A nanobody against a Dabb family protein from Sporichthya

The starting design was a nanobody of 119 residues, set against a helix and a neighbouring strand of its target, a Dabb family protein from Sporichthya. Structures and outcomes alike were computed, not measured in an assay.

Target sequence: MSGFRHVVMFRWQPEATAEQREAAISALGRLKEEVADLGRLSVGLDAGLAEGNADVVVVGDFPNSEAYLAYQSDPRHTKVVTEYLRPIIAERVALQYEL

Starting nanobody: QVKLQESGGGLVQPGESLTLSCAVSVRSISGFDLGWYRQAPGKQREMVASIKASGGIIYLDSVKGRFTVSRDNTKNTVKLQMNSLKPEDTAIYYCNAFSAGSRIPRNYWGQGTQVTVSS

Co-folded model of the target and the binder:
Amino acid sequence: MSGFRHVVMFRWQPEATAEQREAAISALGRLKEEVADLGRLSVGLDAGLAEGNADVVVVGDFPNSEAYLAYQSDPRHTKVVTEYLRPIIAERVALQYEL
Amino acid sequence: QVKLQESGGGLVQPGESLTLSCAVSVRSISGFDLGWYRQAPGKQREMVASIKASGGIIYLDSVKGRFTVSRDNTKNTVKLQMNSLKPEDTAIYYCNAFSAGSRIPRNYWGQGTQVTVSS
């Protein structure tokens, strides 16, 4: 069966405090549980093994692109992005592909 | 090179209104997610209103029904109409632009405009 995967990576702004970064990761963890009806999220922190890496990755597995688009527009997802991530991220890079 | 310039802040009494405006120095804001954030003394910056490039809008619960965000892609501006202002709305208000449609999306902030609602 084919599936659909979303991958996004973030870099924190230099001004982001440890408290802000922790709150964002915690909010992503809650989002993972809240949107389980749409897809499966996983959140990873960079292991610190190389300079120049992103700081956080979110991987989402969905049944199809329609489910991903529903997640993208879901108010629960948008709330986490605007309240927790947007204030403290410098850059974002993302792609989606079929499994 | 993206510059955001806020205007419209000031000192008002409770119940009064203000309109904040933000000029974004780009060729077009059509690919941008835009928003307004605020920061009160001793607090972290919080989202007040957000408007996606696709048109989706969300508000902080405490301002819903009182504040309205809008964008003008012709003038490259985003505005925040703030009605029924309360002392709790006192903060520095920051314009935010996120270049969601670009190849490498980046986050941009204005320098902020003070809104003070007398208690």

Residues are numbered sequentially along each chain, not by an antibody scheme. Along the target's helix, the binder's CDR2 covered T78 with K52 and I58, while the binder's Y37, M47 and S50 gathered around target T82. Further along, target R86 formed a salt bridge with the binder's D33 and touched its Y37, N96 and F98. The binder's W109 rested on target P87 in the following loop, and CDR3 continued to the strand, where binder R106 paired with target E91.

Each variant carried one edit to the best design so far, which we will call the template. Edits always refer to the binder.

Compared with the template, the variant carrying D33Y showed a loss of predicted affinity. This CDR1 aspartate had paired with target R86. Tyrosine is bulkier and uncharged, so it could not supply that salt bridge, and the variant could not be placed reliably on the target.

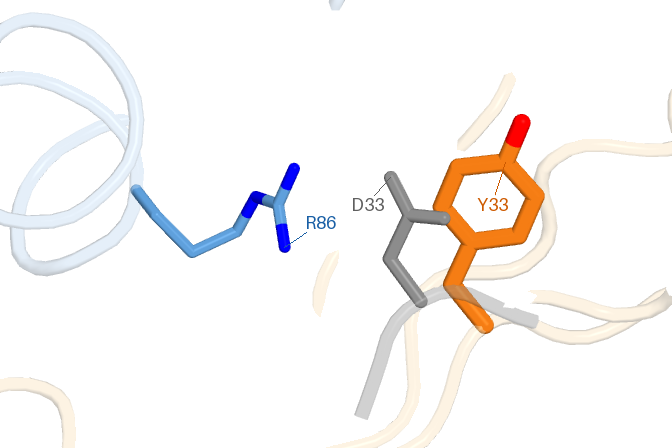
D33Y beside target R86, with the old side chain in gray, the new one in orange and target residues in blue. Throughout, dashed lines are the polar contacts of just the one model drawn; the description keeps to bonds found in a majority of the models.

For K52R, the affinity prediction was no real departure from the template. The CDR2 lysine had lain against target T78 and hydrogen-bonded to it, whereas arginine only grazed target Q72 and T78. That hydrogen bond was apparently worth little, and the template stayed as it was.

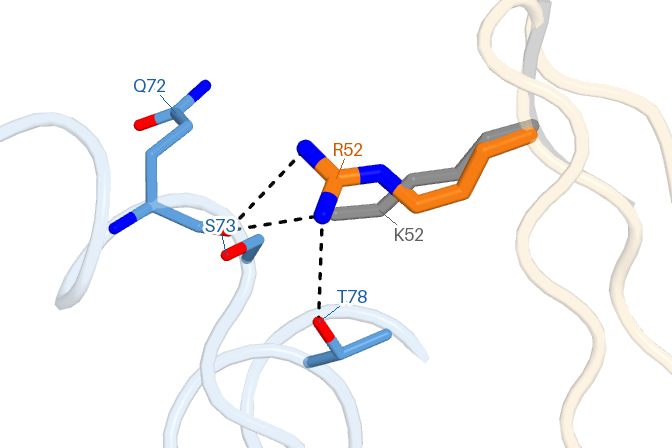
K52R with target Q72, S73 and T78.

R106Y, applied to the template, yielded what was predicted to be a looser binder. The CDR3 arginine had formed a salt bridge with E91 on the target's strand, and with tyrosine no dependable arrangement of the complex emerged. A positive charge probably suited this spot better than an aromatic ring.

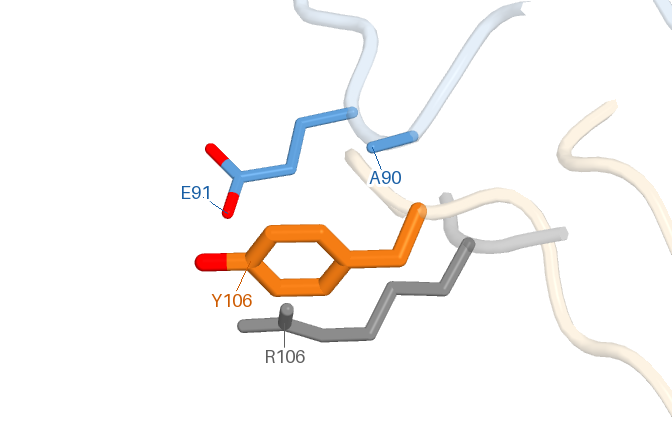
R106Y with target A90 and E91.

Let's talk about N107D. It hurt predicted binding. This CDR3 asparagine had hydrogen-bonded to the backbone of target R86 and I89. Aspartate has nearly the same shape but lacks the amide hydrogens that can be donated to backbone carbonyls. That may be why the variant's position on the target became uncertain.

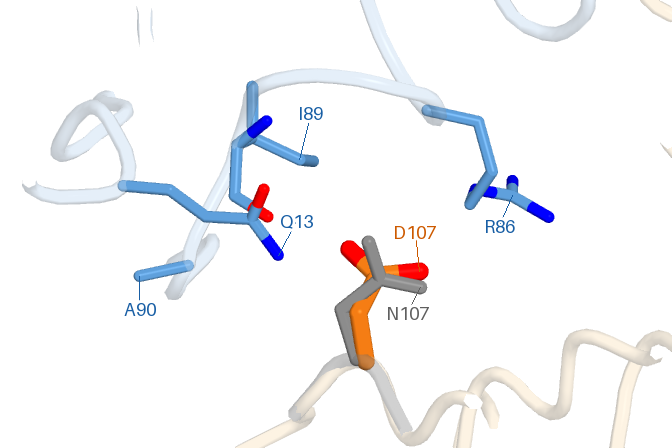
N107D laid onto the earlier design's pose, with target Q13, R86, I89 and A90.

A quick look at K52F: it was predicted to help binding. Phenylalanine gave up lysine's hydrogen bond but lay against both T78 and T82 on the target's helix. Threonines carry methyl groups, which plausibly made a good seat for the ring. Further away, the binder's P105 gained a backbone hydrogen bond with target R92, and its R106 and N107 settled against target E91 and A90 respectively. This variant became the template.

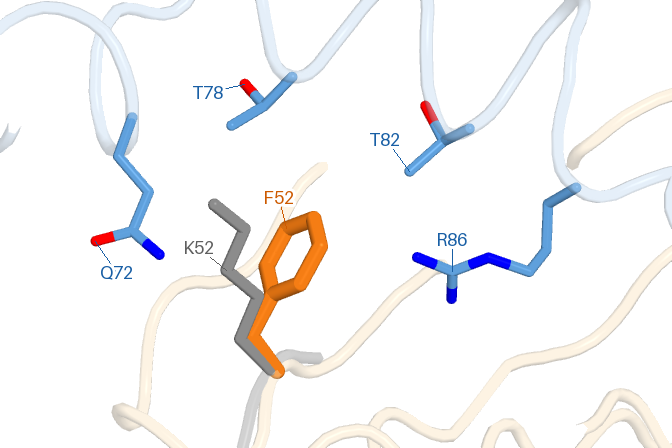
K52F with target Q72, T78, T82 and R86.

Relative to that template, the variant carrying S102A showed essentially no change in predicted affinity. Neither serine nor alanine at this CDR3 position kept a lasting contact with the target, so the hydroxyl presumably had little to contribute. The edit was not kept.

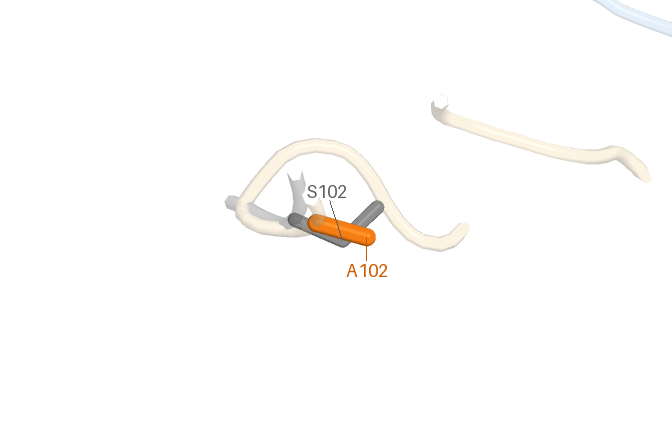
S102A, with no target residue close enough to be drawn.

The affinity prediction for N107E was a steep decline from the template. Besides its bonds to the backbone of target R86 and I89, the asparagine now nestled against target A90, with a hydrogen bond between their main chains. Glutamate left the complex without a trustworthy pose. It shares aspartate's inability to donate a side-chain hydrogen bond, and its extra length may have added to the mismatch.

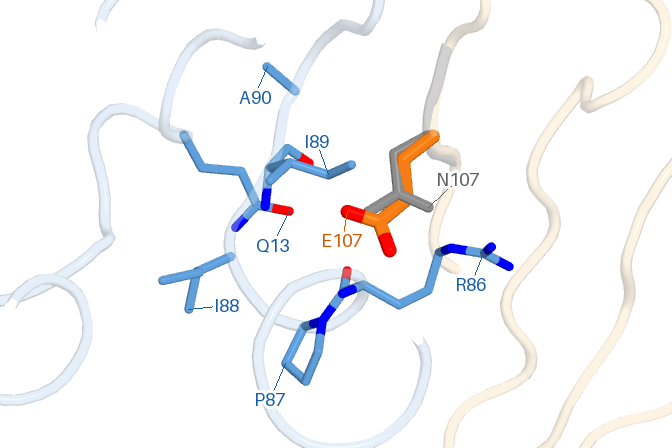
N107E laid onto the earlier design's pose, with target Q13 and R86 through A90.

D33N yielded a much looser binder in the prediction. Asparagine kept the size and polarity of the aspartate that had paired with target R86, yet the binder no longer found a definite seat. So modest a swap suggested that the negative charge itself mattered.

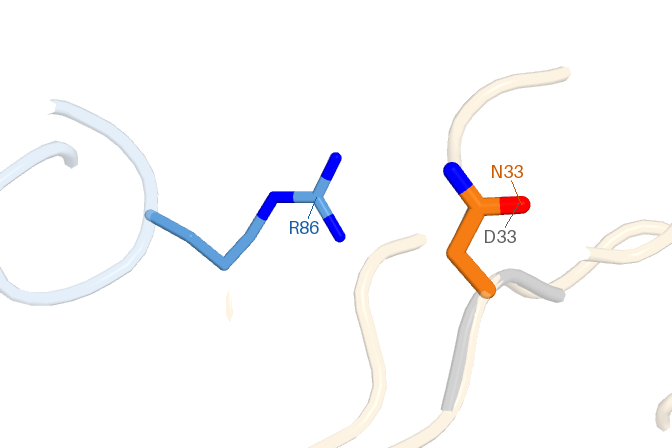
D33N laid onto the earlier design's pose, with target R86.

Let's turn to I104L. It left predicted binding about where it was. The CDR3 isoleucine had only brushed R92 and V93 on the target's strand, and leucine made no persistent contact. There seemed to be little to lose in this template, which kept its isoleucine.

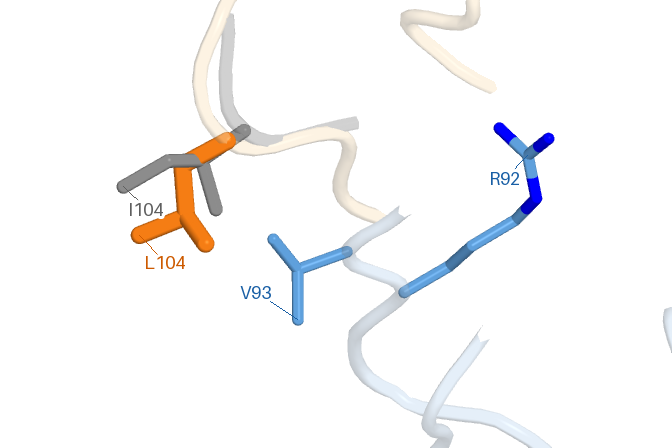
I104L with target R92 and V93.

Next came I58E, which was predicted to help binding. The CDR2 isoleucine had simply leaned on target T78. Glutamate kept that contact, reached target K79, and hydrogen-bonded to target T78, T82 and the backbone of K79. The binder's Y59 also gained a backbone hydrogen bond to target K79, and its S50 came back against target T82. Threonines offer hydroxyls as well as methyls, and the carboxylate appeared to exploit them. The edit joined K52F in the template.

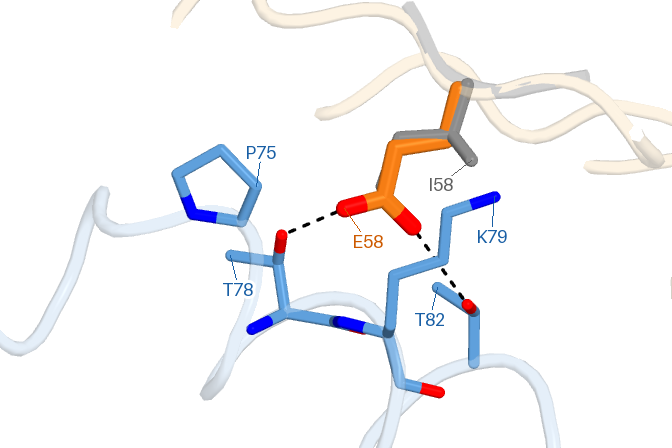
I58E with target P75, T78, K79 and T82.

Against the updated template, the variant carrying N107S lost predicted affinity. Serine preserved the main-chain hydrogen bond with target A90, but lost the close fit against it and the bonds to the backbone of target R86 and I89. It was probably too short to reach. Binder E58 also lost its bond to the backbone of target K79, and binder N96 parted from target R86.

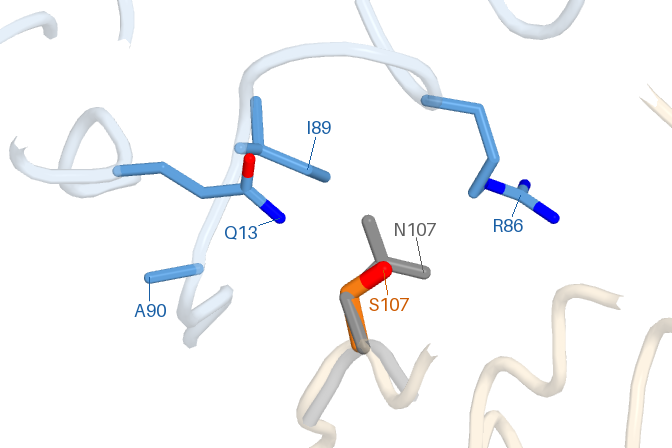
N107S with target Q13, R86, I89 and A90.

For D33I, predicted affinity fell far below the template's. A branched hydrocarbon replaced the charged partner of target R86, and no convincing complex formed. Aromatic, polar and aliphatic replacements had now all fared worse, consistent with a need for the salt bridge.

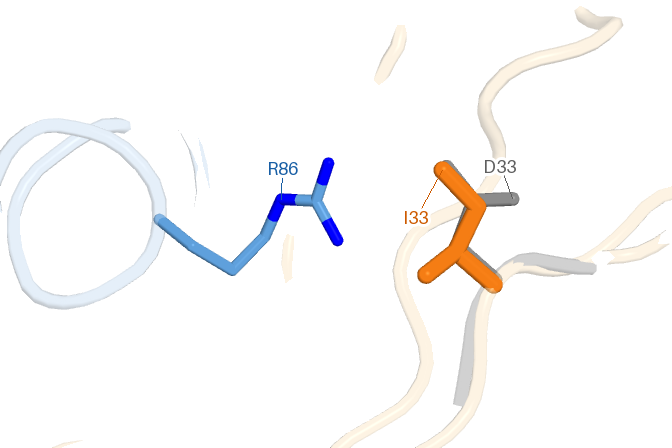
D33I laid onto the earlier design's pose, with target R86.

S50L gave a binder expected to be much looser. Both serine and leucine at this CDR2 position touched target T82, but the neighbours suffered. Binder M47 lost contact with target E83, and binder E58 lost its hydrogen bonds to target T78 and the backbone of K79. The larger side chain probably crowded a spot that was already well filled.

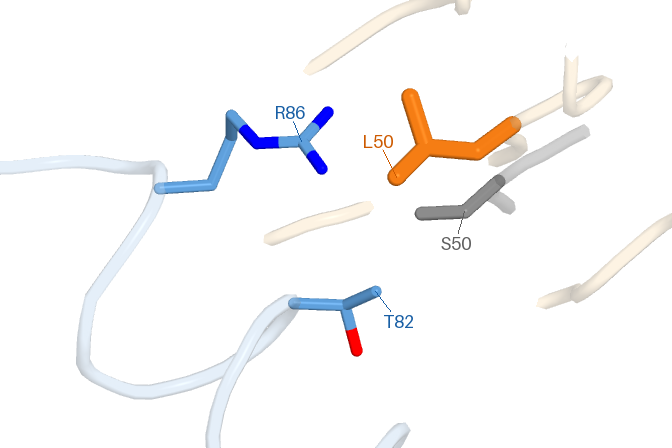
S50L with target T82 and R86.

Now consider F98Q. It hurt predicted binding badly. This CDR3 ring had lain against target R86, I89 and R92, spanning helix, loop and strand. With glutamine, the binder's placement became unreliable. A flexible polar side chain was presumably a poor substitute for a broad ring between an isoleucine and two arginines.

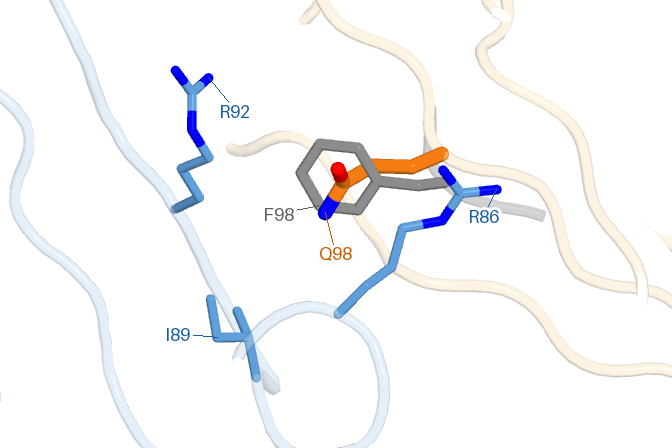
F98Q with target R86, I89 and R92.

A quick look at N107W: it was predicted to hurt binding severely. A large indole replaced the small amide that had bonded to the backbone of target R86 and I89, and no clear pose remained. With acidic, shorter and bulkier residues all falling short, the site seemed to favor both the reach and the donor chemistry of asparagine.

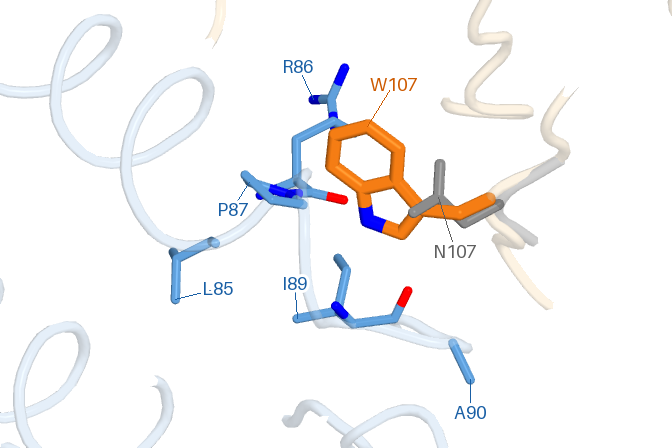
N107W laid onto the earlier design's pose, with target L85, R86, P87, I89 and A90.

In comparison with the template, the variant carrying F52I showed lower predicted affinity. Phenylalanine had covered target T78 and T82, while isoleucine reached only T78. Nearby, binder E58 lost its hold on target K79 and its hydrogen bond to target T82. Hydrophobicity alone was apparently not enough, and the breadth of the ring may also have supported the glutamate.

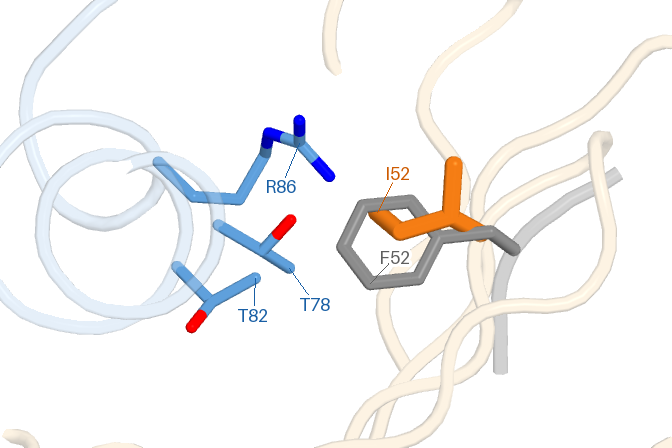
F52I with target T78, T82 and R86.

The affinity prediction for P105L was a large decline. Like the CDR3 proline, leucine touched target R92 and shared a backbone hydrogen bond with it. Binder I104 gained contact with target E91, while binder S50 left target T82 and binder E58 lost its bond to the backbone of target K79. Leucine's bulk may have shifted the binder, but the contacts did not explain so large a drop.

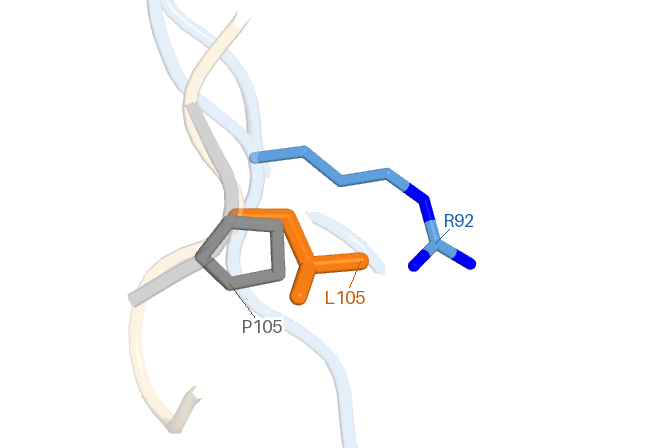
P105L with target R92.

P105A yielded what was predicted to be a much tighter binder. Alanine kept the same contact and backbone hydrogen bond with target R92. Around it, the binder's A100 gained a backbone hydrogen bond to that arginine, and its I104 came to rest on target E91 and V93. Removing proline's ring may have let CDR3 settle along the strand, provided the replacement was small, as leucine was not. The edit was carried forward.

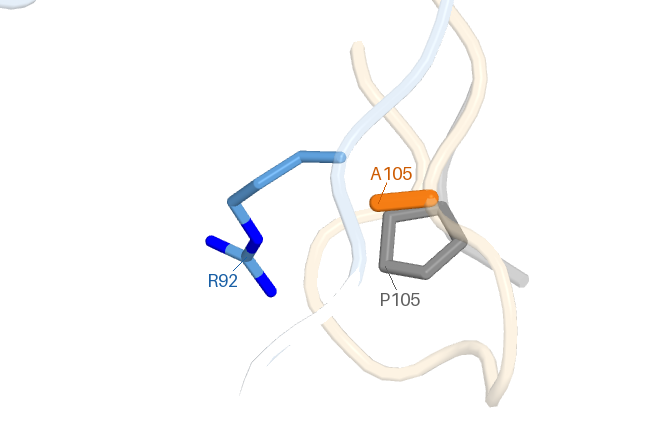
P105A with target R92.

The best design overall was therefore K52F+I58E+P105A. It had a confidently modelled interface and was predicted to bind far better than the starting nanobody.

Final nanobody: QVKLQESGGGLVQPGESLTLSCAVSVRSISGFDLGWYRQAPGKQREMVASIFASGGIEYLDSVKGRFTVSRDNTKNTVKLQMNSLKPEDTAIYYCNAFSAGSRIARNYWGQGTQVTVSS

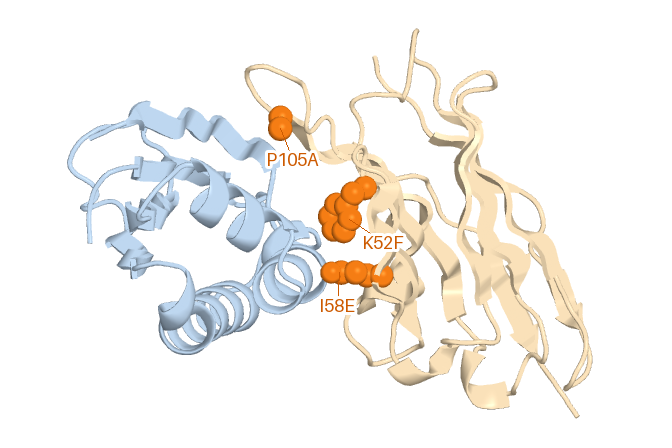
The whole final complex, with the target in pale blue, the binder in pale orange and the side chains that differ from the start as orange spheres.

So what did this target want from a binder? At T78 and T82 on its helix, the predictions favored a broad ring at binder position 52, a hydrogen-bonding glutamate at 58 and a small residue at 50. Around target R86 and the following loop, they favored aspartate at binder position 33 for the salt bridge, phenylalanine at 98 for packing and asparagine at 107 to engage the backbone. The binder's Y37, M47 and W109 also lined the interface, but were never varied.

Along the target's strand, the predictions favored arginine at binder position 106 opposite E91 and a small alanine at 105 beside R92, while the edits tried at 102 and 104 made little difference. They argued against removing the charge at 33 or 106, trading the ring at 98 for a polar side chain, replacing the asparagine at 107, or putting something as bulky as leucine at 50 or 105.